User: The target is a PTS EIIA type-2 domain-containing protein from Bacillota.
Target sequence: MNDTLICDELCELDLDVRSTDEFFEVMSKKAKDLGYVTEQFLSAIKKREQDYPTALPVKPYPVAIPHSDPINIVKQFIAPVRLKNAISWCEMANNDSILSVQIVFLLGFKREEGHVEILQLLLQNFQNEDTMESLLKAATKEEFLEIVKQMEGL
Starting binder: SEFEKMKKQMRDAIEEADLVTLYTVLVDYNTFLDEYGPDEITEEEKKELRELVKKMREAIEELEEQ

Predicted starting complex, target first:
């Protein structure tokens, strides 16, 4: 329970956005209002994602892991989000490839606090197809959060 | 150098052929590009990294099809 970065108050189920820009606008406002990020987070995360896209072609469906420069993070967090509808998201390290993303983990890490291990654990859980299918099938935010919180090692 | 460390990580990930390792190194590559920027490495170094990324992506695609 202690040290979990899964952020209940930044979790969204069936968030109705139509683009990555809109996703960042909505989530950055929430994160700023709740004290997780600085005023500059929105412009930083938009530019970072444009320069270095974060969608991963994992099975059974792609997942995005947008993250920003640590300087804009006030409190660390993992914000698990299911979008109402999948949206176009550029593939990591392959800017010519567009993936259809419905599950997003918005990450707010400070570099010096061991975030590499947490990221590795998250990526390991993405390999569990049953878990990932359950995320899409969750009927409530509480169920969705519970699945995320039960991910091994998180 | 950080460039040589990045190359070694990418080559090792390709040889190991493990999905989590390959994805982890792709994320490390994005961090490397953000910290050092394209203008801080030579065109030949950029080409080497792009070729390694292509090999990493080919490895990922092959593993995902299994």
């Amino acid at each position: 329970m202690n040290d979990t970065l899964i952020c209940d108050e930044l979790c969204e189920l069936d968030l109705d956005v139509r683009s990555t820009d809109e996703f960042f606008e909505v989530m950055s406002k929430k994160a700023k209002d709740l004290g997780y990020v600085t005023e500059q987070f929105l412009s930083a995360i938009k530019k970072r994602e444009q320069d270095y896209p974060t969608a991963l072609p994992v099975k059974p469906y792609p997942v995005a892991i947008p993250h920003s420069d640590p300087i804009n993070i006030v409190k660390q967090f993992i914000a698990p989000v299911r979008l109402k509808n999948a949206i176009s998201w550029c593939e990591m390290a392959n800017n010519d490839s567009i993936l259809s993303v419905q599950i997003v983990f918005l990450l707010g890490f400070k570099r010096e606090e061991g975030h590499v291990e947490i990221l590795q654990l998250l990526l390991q859980n993405f390999q569990n197809e049953d878990t990932m299918e359950s995320l899409l099938k969750a009927a409530t935010k509480e169920e969705f959060l519970e699945i995320v919180k039960q991910m091994e090692g998180l | 150098s950080e460039f040589e460390k990045m190359k070694k990580q990418m080559r090792d990930a390709i040889e190991e052929a493990d999905l989590v390792t390959l994805y982890t190194v792709l994320v490390d590559y994005n961090t490397f590009l953000d910290e050092y920027g394209p203008d801080e490495i030579t065109e030949e170094e950029k080409k080497e990294l792009r070729e390694l990324v292509k090999k990493m992506r080919e490895a990922i695609e092959e593993l995902e099809e299994q």

Reply: All structures and outcomes here are computed, not measured by experiment.

User: Binder L33 touches target Y52, and binder R57 contacts target E91, M92 and N94. What do L33H and R57Q do to predicted affinity?

Reply: Nothing meaningful, so the start remains the running best. H33 still meets Y52. Q57 loses the E91 salt bridge but hydrogen-bonds to the M92 and A93 backbone, which may compensate.

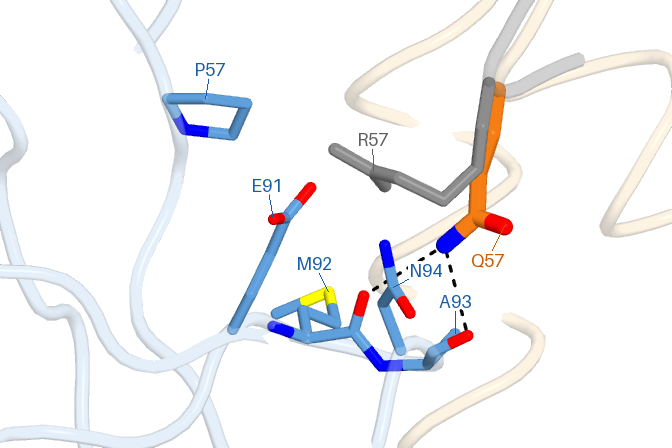
R57Q near target E91, M92 and A93, with old side chains gray, new ones orange and target residues blue. In every panel, a dashed line is a polar contact in that particular model; the text goes by what most predictions agree on, which may be fewer bonds.

User: Binder T31 grazes target R48, and E64 rests against target K59. Are T31A and E64W tolerated?

Reply: Yes, with predicted affinity about unchanged, and neither is kept. A31 stays peripheral. W64 covers target P57 and V58, but binder Y23 loses V58, perhaps an even trade.

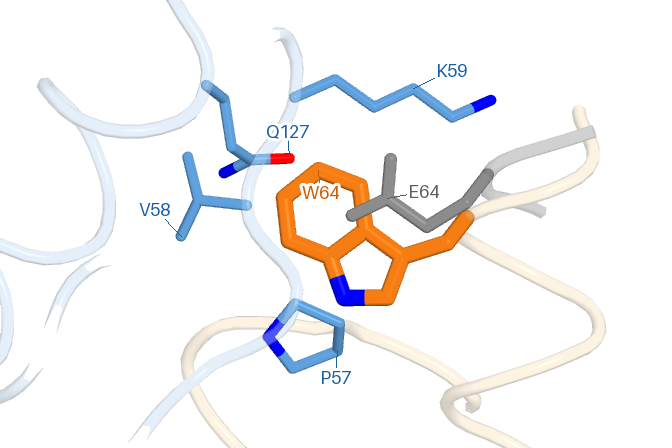
E64W near target P57, V58 and K59.

User: Binder T31 hardly reaches the target, while E35 forms a salt bridge with target R111. Does the T31W, E35D mutant lose affinity?

Reply: No, predicted affinity is preserved, and the running best stands. D35 keeps the bridge and W31 reaches target H67 and P70, but contacts with L123 and Q120 disappear, possibly canceling any gain.

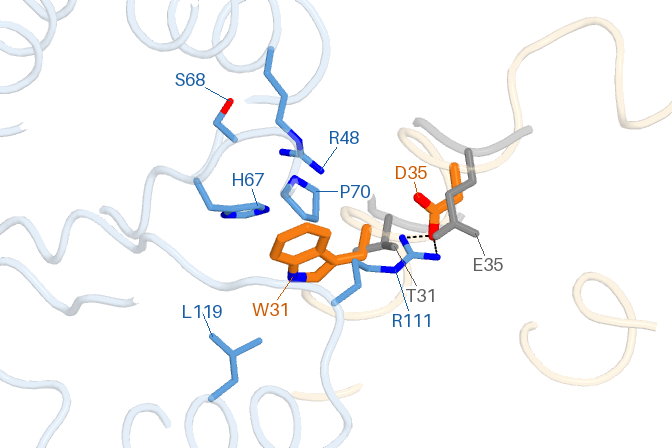
T31W and E35D near target H67, P70 and R111.

User: Binder Y23 lies against target L56, P57, V58 and L123, hydrogen-bonding to the P57 backbone, and E64 touches K59. After Y23F and E64Q, does binding go down?

Reply: No, predicted binding rises greatly, making this the running best. F23 keeps those neighbors and adds Q127, while Q64 takes over bonding to the P57 backbone. The greasy patch may prefer a ring without a hydroxyl, though either swap could be responsible.

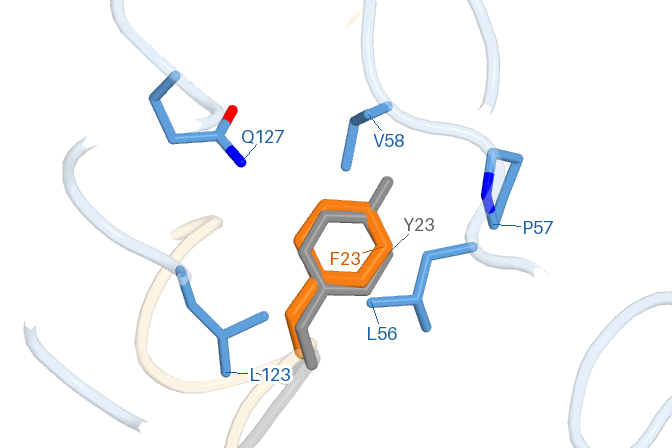
Y23F near target L56, P57, V58 and L123.

User: Binder V20 touches target Q124, and L33 sits against Y52. What do V20T and L33M do?

Reply: They raise predicted affinity, and both carry forward. T20 touches L123 as well as Q124, and M33 keeps leucine's contacts. A small polar residue may suit the glutamine neighbor, but the contacts explain little.

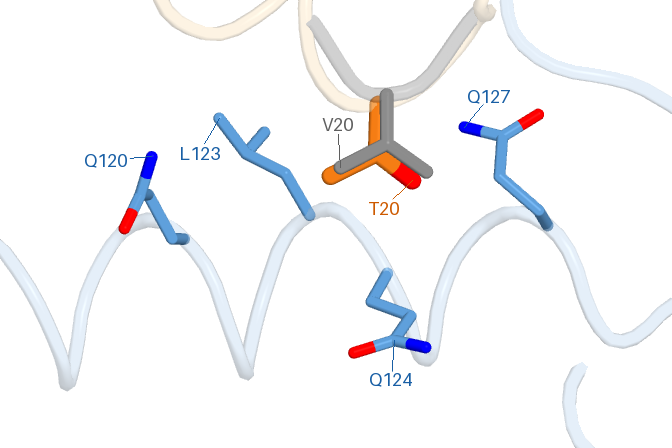
V20T near target L123 and Q124.

User: Binder V27 nestles against target M92 and L119, and Q64 contacts P57 and K59. Are V27A and Q64E tolerated?

Reply: No, predicted affinity falls, so the running best stays. A27 no longer reaches L119, and E64 lacks the bond to P57. Either loss could matter.

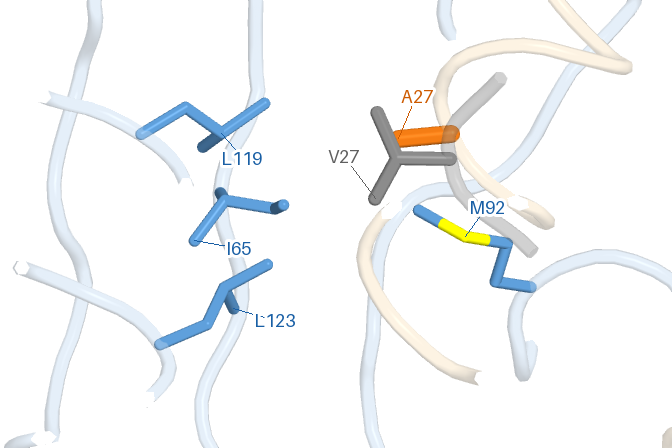
V27A near target M92 and L119.

User: Binder T20 touches target L123 and Q124, while R57 touches N94 and bonds to the A93 backbone. Does the T20H, R57V mutant lose affinity?

Reply: Yes, the predicted loss is large, and both are dropped. H20 keeps the same neighbors, but V57 only skims the target. Valine's short reach and inability to make that hydrogen bond may contribute, as may histidine's bulk.

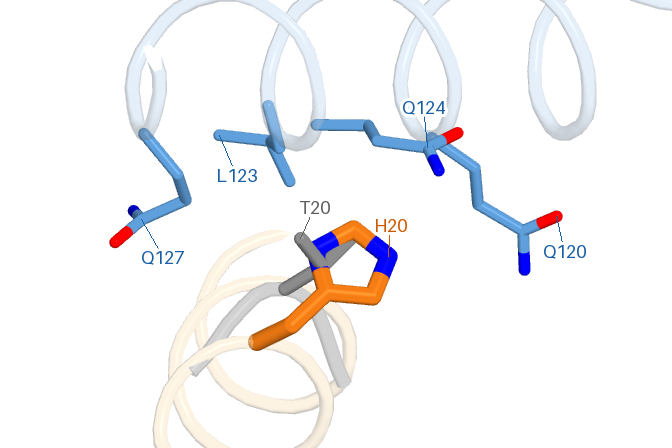
T20H near target L123 and Q124.

User: Binder V25 has no lasting target contact. D34 touches target Y52 and pairs with R48, but sits near the negative D69. After V25A and D34Y, does binding go down?

Reply: No, predicted binding goes up, giving a new running best. A25 stays off the interface, while Y34 lies against R48, Y52 and D69 and hydrogen-bonds to D69. Replacing charge repulsion with ring contact plausibly outweighs the lost salt bridge, though that swap is not isolated.

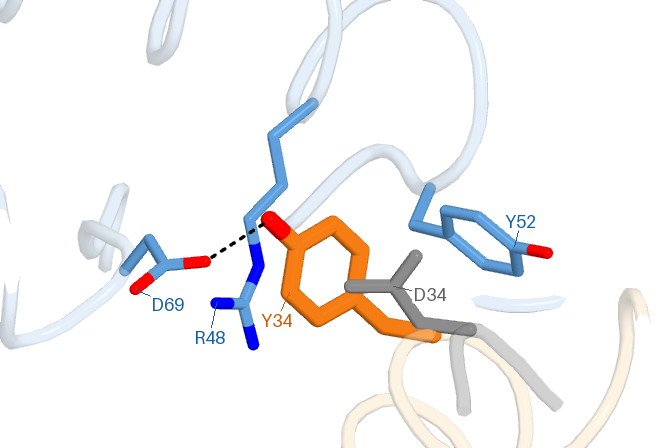
D34Y near target R48, Y52 and D69.

User: Binder F23 touches target L56, P57, V58 and Q127, and T31 brushes R48 and H67. What do F23Y and T31Y do?

Reply: They lower predicted affinity and are discarded. Y23 bonds to the P57 backbone again and Y31 to target H115, while binder N30 loses its bond to the Y52 backbone. The new bonds may not repay the cost of taking hydroxyls out of water.

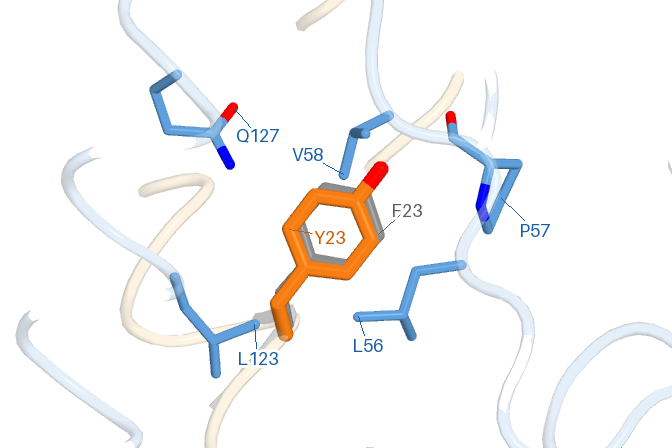
F23Y near target L56, P57 and V58.

User: Binder F23 spans target L56 to V58 and Q127, while V27 fits among L56, I65, M92, L119 and L123. Are F23M and V27I tolerated?

Reply: No, predicted affinity drops sharply, and neither stays. M23 touches only V58 and L123, and both positions lose L56. Hydrophobicity without the matching shape seems insufficient.

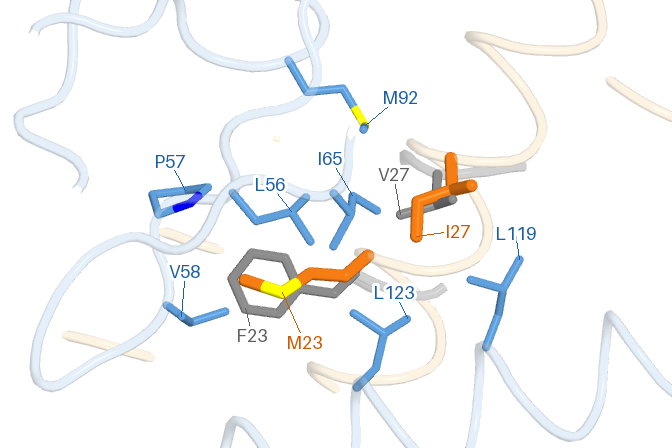
V27I and F23M near target L56, V58 and L123.

User: Binder Y34 touches target R48 and Y52 and bonds to D69, and E35 sits near the like-charged E112. Does the Y34F, E35F mutant lose affinity?

Reply: No, predicted affinity holds, leaving the running best in place. F34 keeps the ring contacts without the hydrogen bond, and F35 leans on E112. The hydroxyl looks dispensable, unless relieving repulsion at 35 masks its loss.

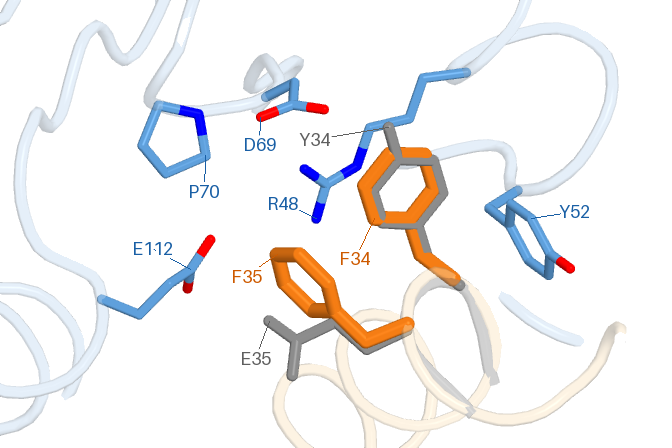
Y34F and E35F near target R48, Y52, D69 and E112.

User: Binder F23 covers target L56 to V58 and Q127, and T24 grazes Q120 and L123. After F23Q and T24I, does binding go down?

Reply: Yes, predicted binding falls steeply, so both are dropped. I24 sits more firmly against its neighbors, but Q23 only hydrogen-bonds to Q127. Leaving the nonpolar loop patch is the likely cost.

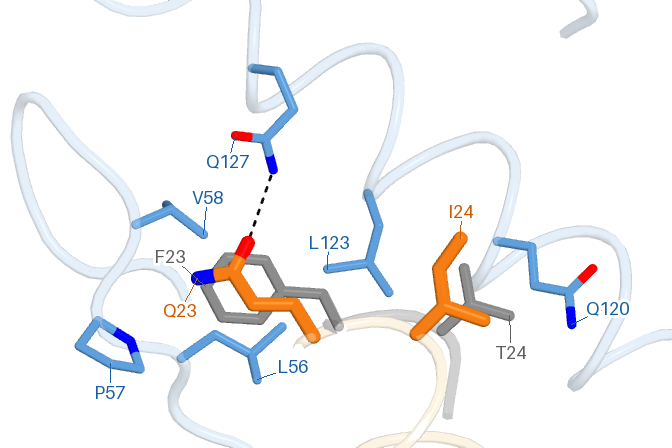
F23Q and T24I near target L56, L123 and Q127.

User: Binder K55 and A59 make no lasting target contact. What do K55R and A59G do?

Reply: Predicted affinity holds steady, and neither is adopted. Both new residues also stay clear of the target, which probably explains it.

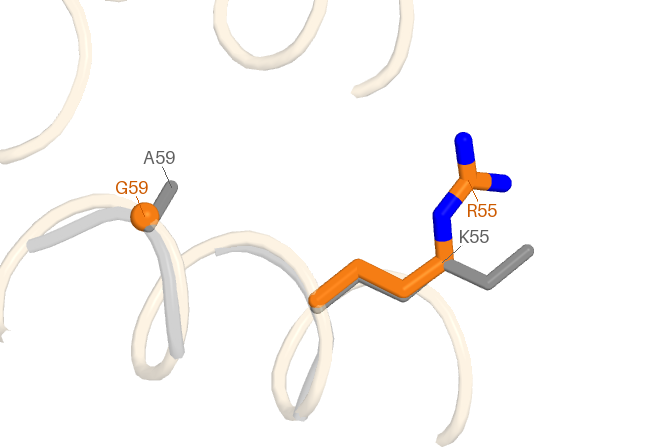
K55R and A59G, with no target residue close enough to draw.

User: Binder K47 is off the interface, and V53 brushes target A93. Are K47A and V53A tolerated?

Reply: Yes, with predicted affinity about level and the running best unchanged. Neither alanine holds a target contact, so the brush with A93 seems expendable.

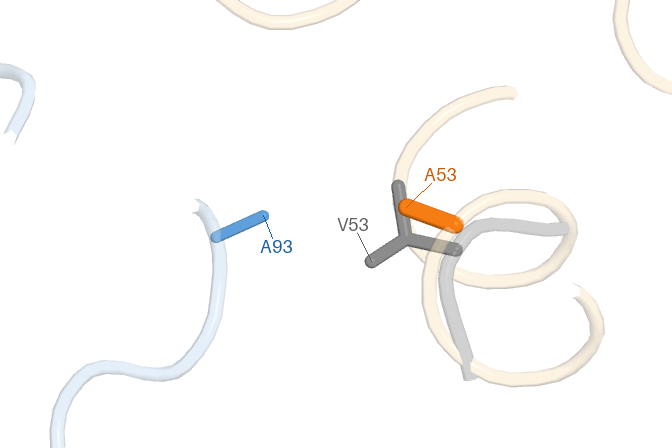
V53A near target A93.

User: Binder F23 rests on target L56 to V58 and Q127, and Y29 on A93. Does the F23L, Y29V mutant lose affinity?

Reply: Yes, heavily in the prediction, and it is set aside. L23 retains only V58, V29 loses touch with the target, and binder V27 loses L56. The smaller side chains probably cannot cover what the rings do.

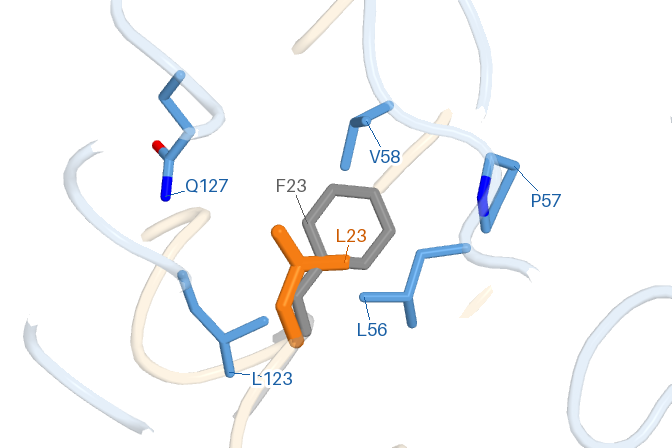
F23L near target L56, P57 and V58.

User: Binder L26 touches target M92, and V27 touches L56, I65, M92, L119 and L123. After L26F and V27L, does binding go down?

Reply: Yes, predicted binding is far weaker, so neither carries forward. F26 shifts to A93, and L27 keeps only I65 and L119. Both lose M92, suggesting that the extra bulk fits poorly.

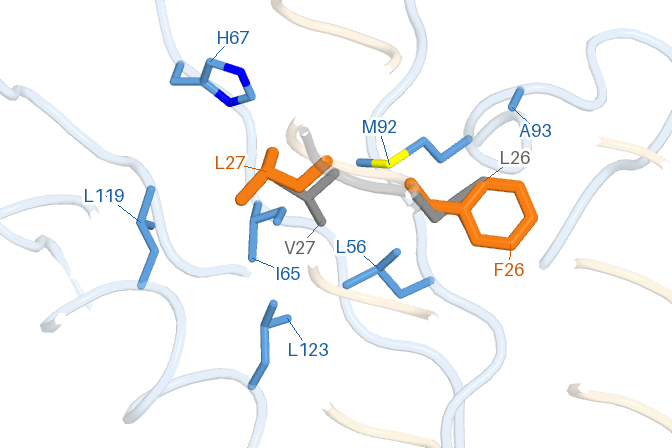
V27L and L26F near target I65, M92, A93 and L119.

User: Binder M33 touches target Y52, also hydrogen-bonding to it through the binder backbone, and R57 touches N94. What do M33D and R57H do?

Reply: They lower predicted affinity and are not kept. Both retain their contacts, though binder N30 loses its bond to the Y52 backbone. A charge beside the Y52 ring may be costly, but the contacts leave the cause unclear.

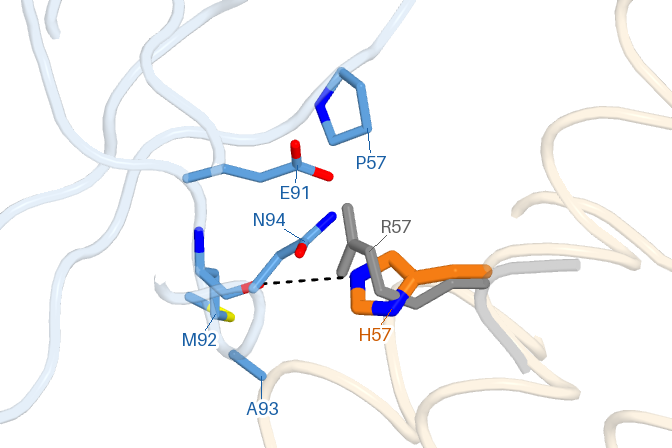
R57H near target A93 and N94.

User: Binder Y34 contacts target R48, Y52 and D69, and R57 touches N94. Are Y34E and R57A tolerated?

Reply: No, predicted affinity is lost, and the running best stands. E34 forms a salt bridge with R48 but brings negative charge back beside D69, and A57 loses the target. Either change could contribute.

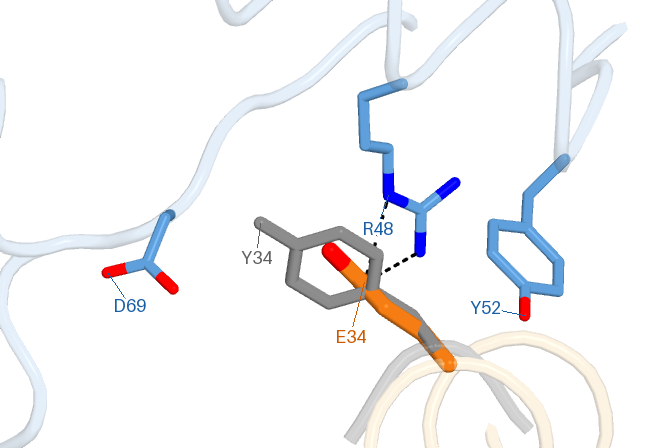
Y34E near target R48, Y52 and D69.

User: Which design is best overall?

Reply: The one carrying V20T, Y23F, V25A, L33M, D34Y and E64Q, predicted to bind far better than the start, with a confidently modelled interface.
Final binder: SEFEKMKKQMRDAIEEADLTTLFTALVDYNTFMYEYGPDEITEEEKKELRELVKKMREAIEELQEQ

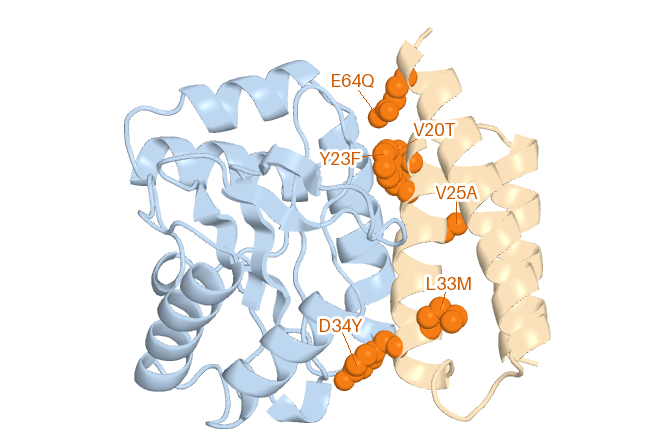
The final complex, with the target pale blue, the binder pale orange and side chains differing from the start as orange spheres.

User: What does this target want from a binder?

Reply: The predictions favor a closely fitted hydrophobic center on the binder's second helix, although paired swaps leave individual roles inferred. Binder position 23 favors phenylalanine against target L56, P57 and V58, and 27 favors valine among L56, I65, M92, L119 and L123. Binder L26 and Y29 flank these at target M92 and A93.

Further along, the predictions favor an aromatic ring at binder 34 against target R48, Y52 and D69, and an uncharged residue such as methionine at 33, while N30 bonds to the backbone of target Y52 and P53. At the edges, they favor a small threonine at binder 20, glutamine at 64 to bond with the P57 backbone, and a long polar side chain at 57. Binder positions 47, 53, 55 and 59 appear forgiving.

They disfavor losing the ring at binder 23, resizing 27, shortening 57, and placing acidic residues at 33 or 34.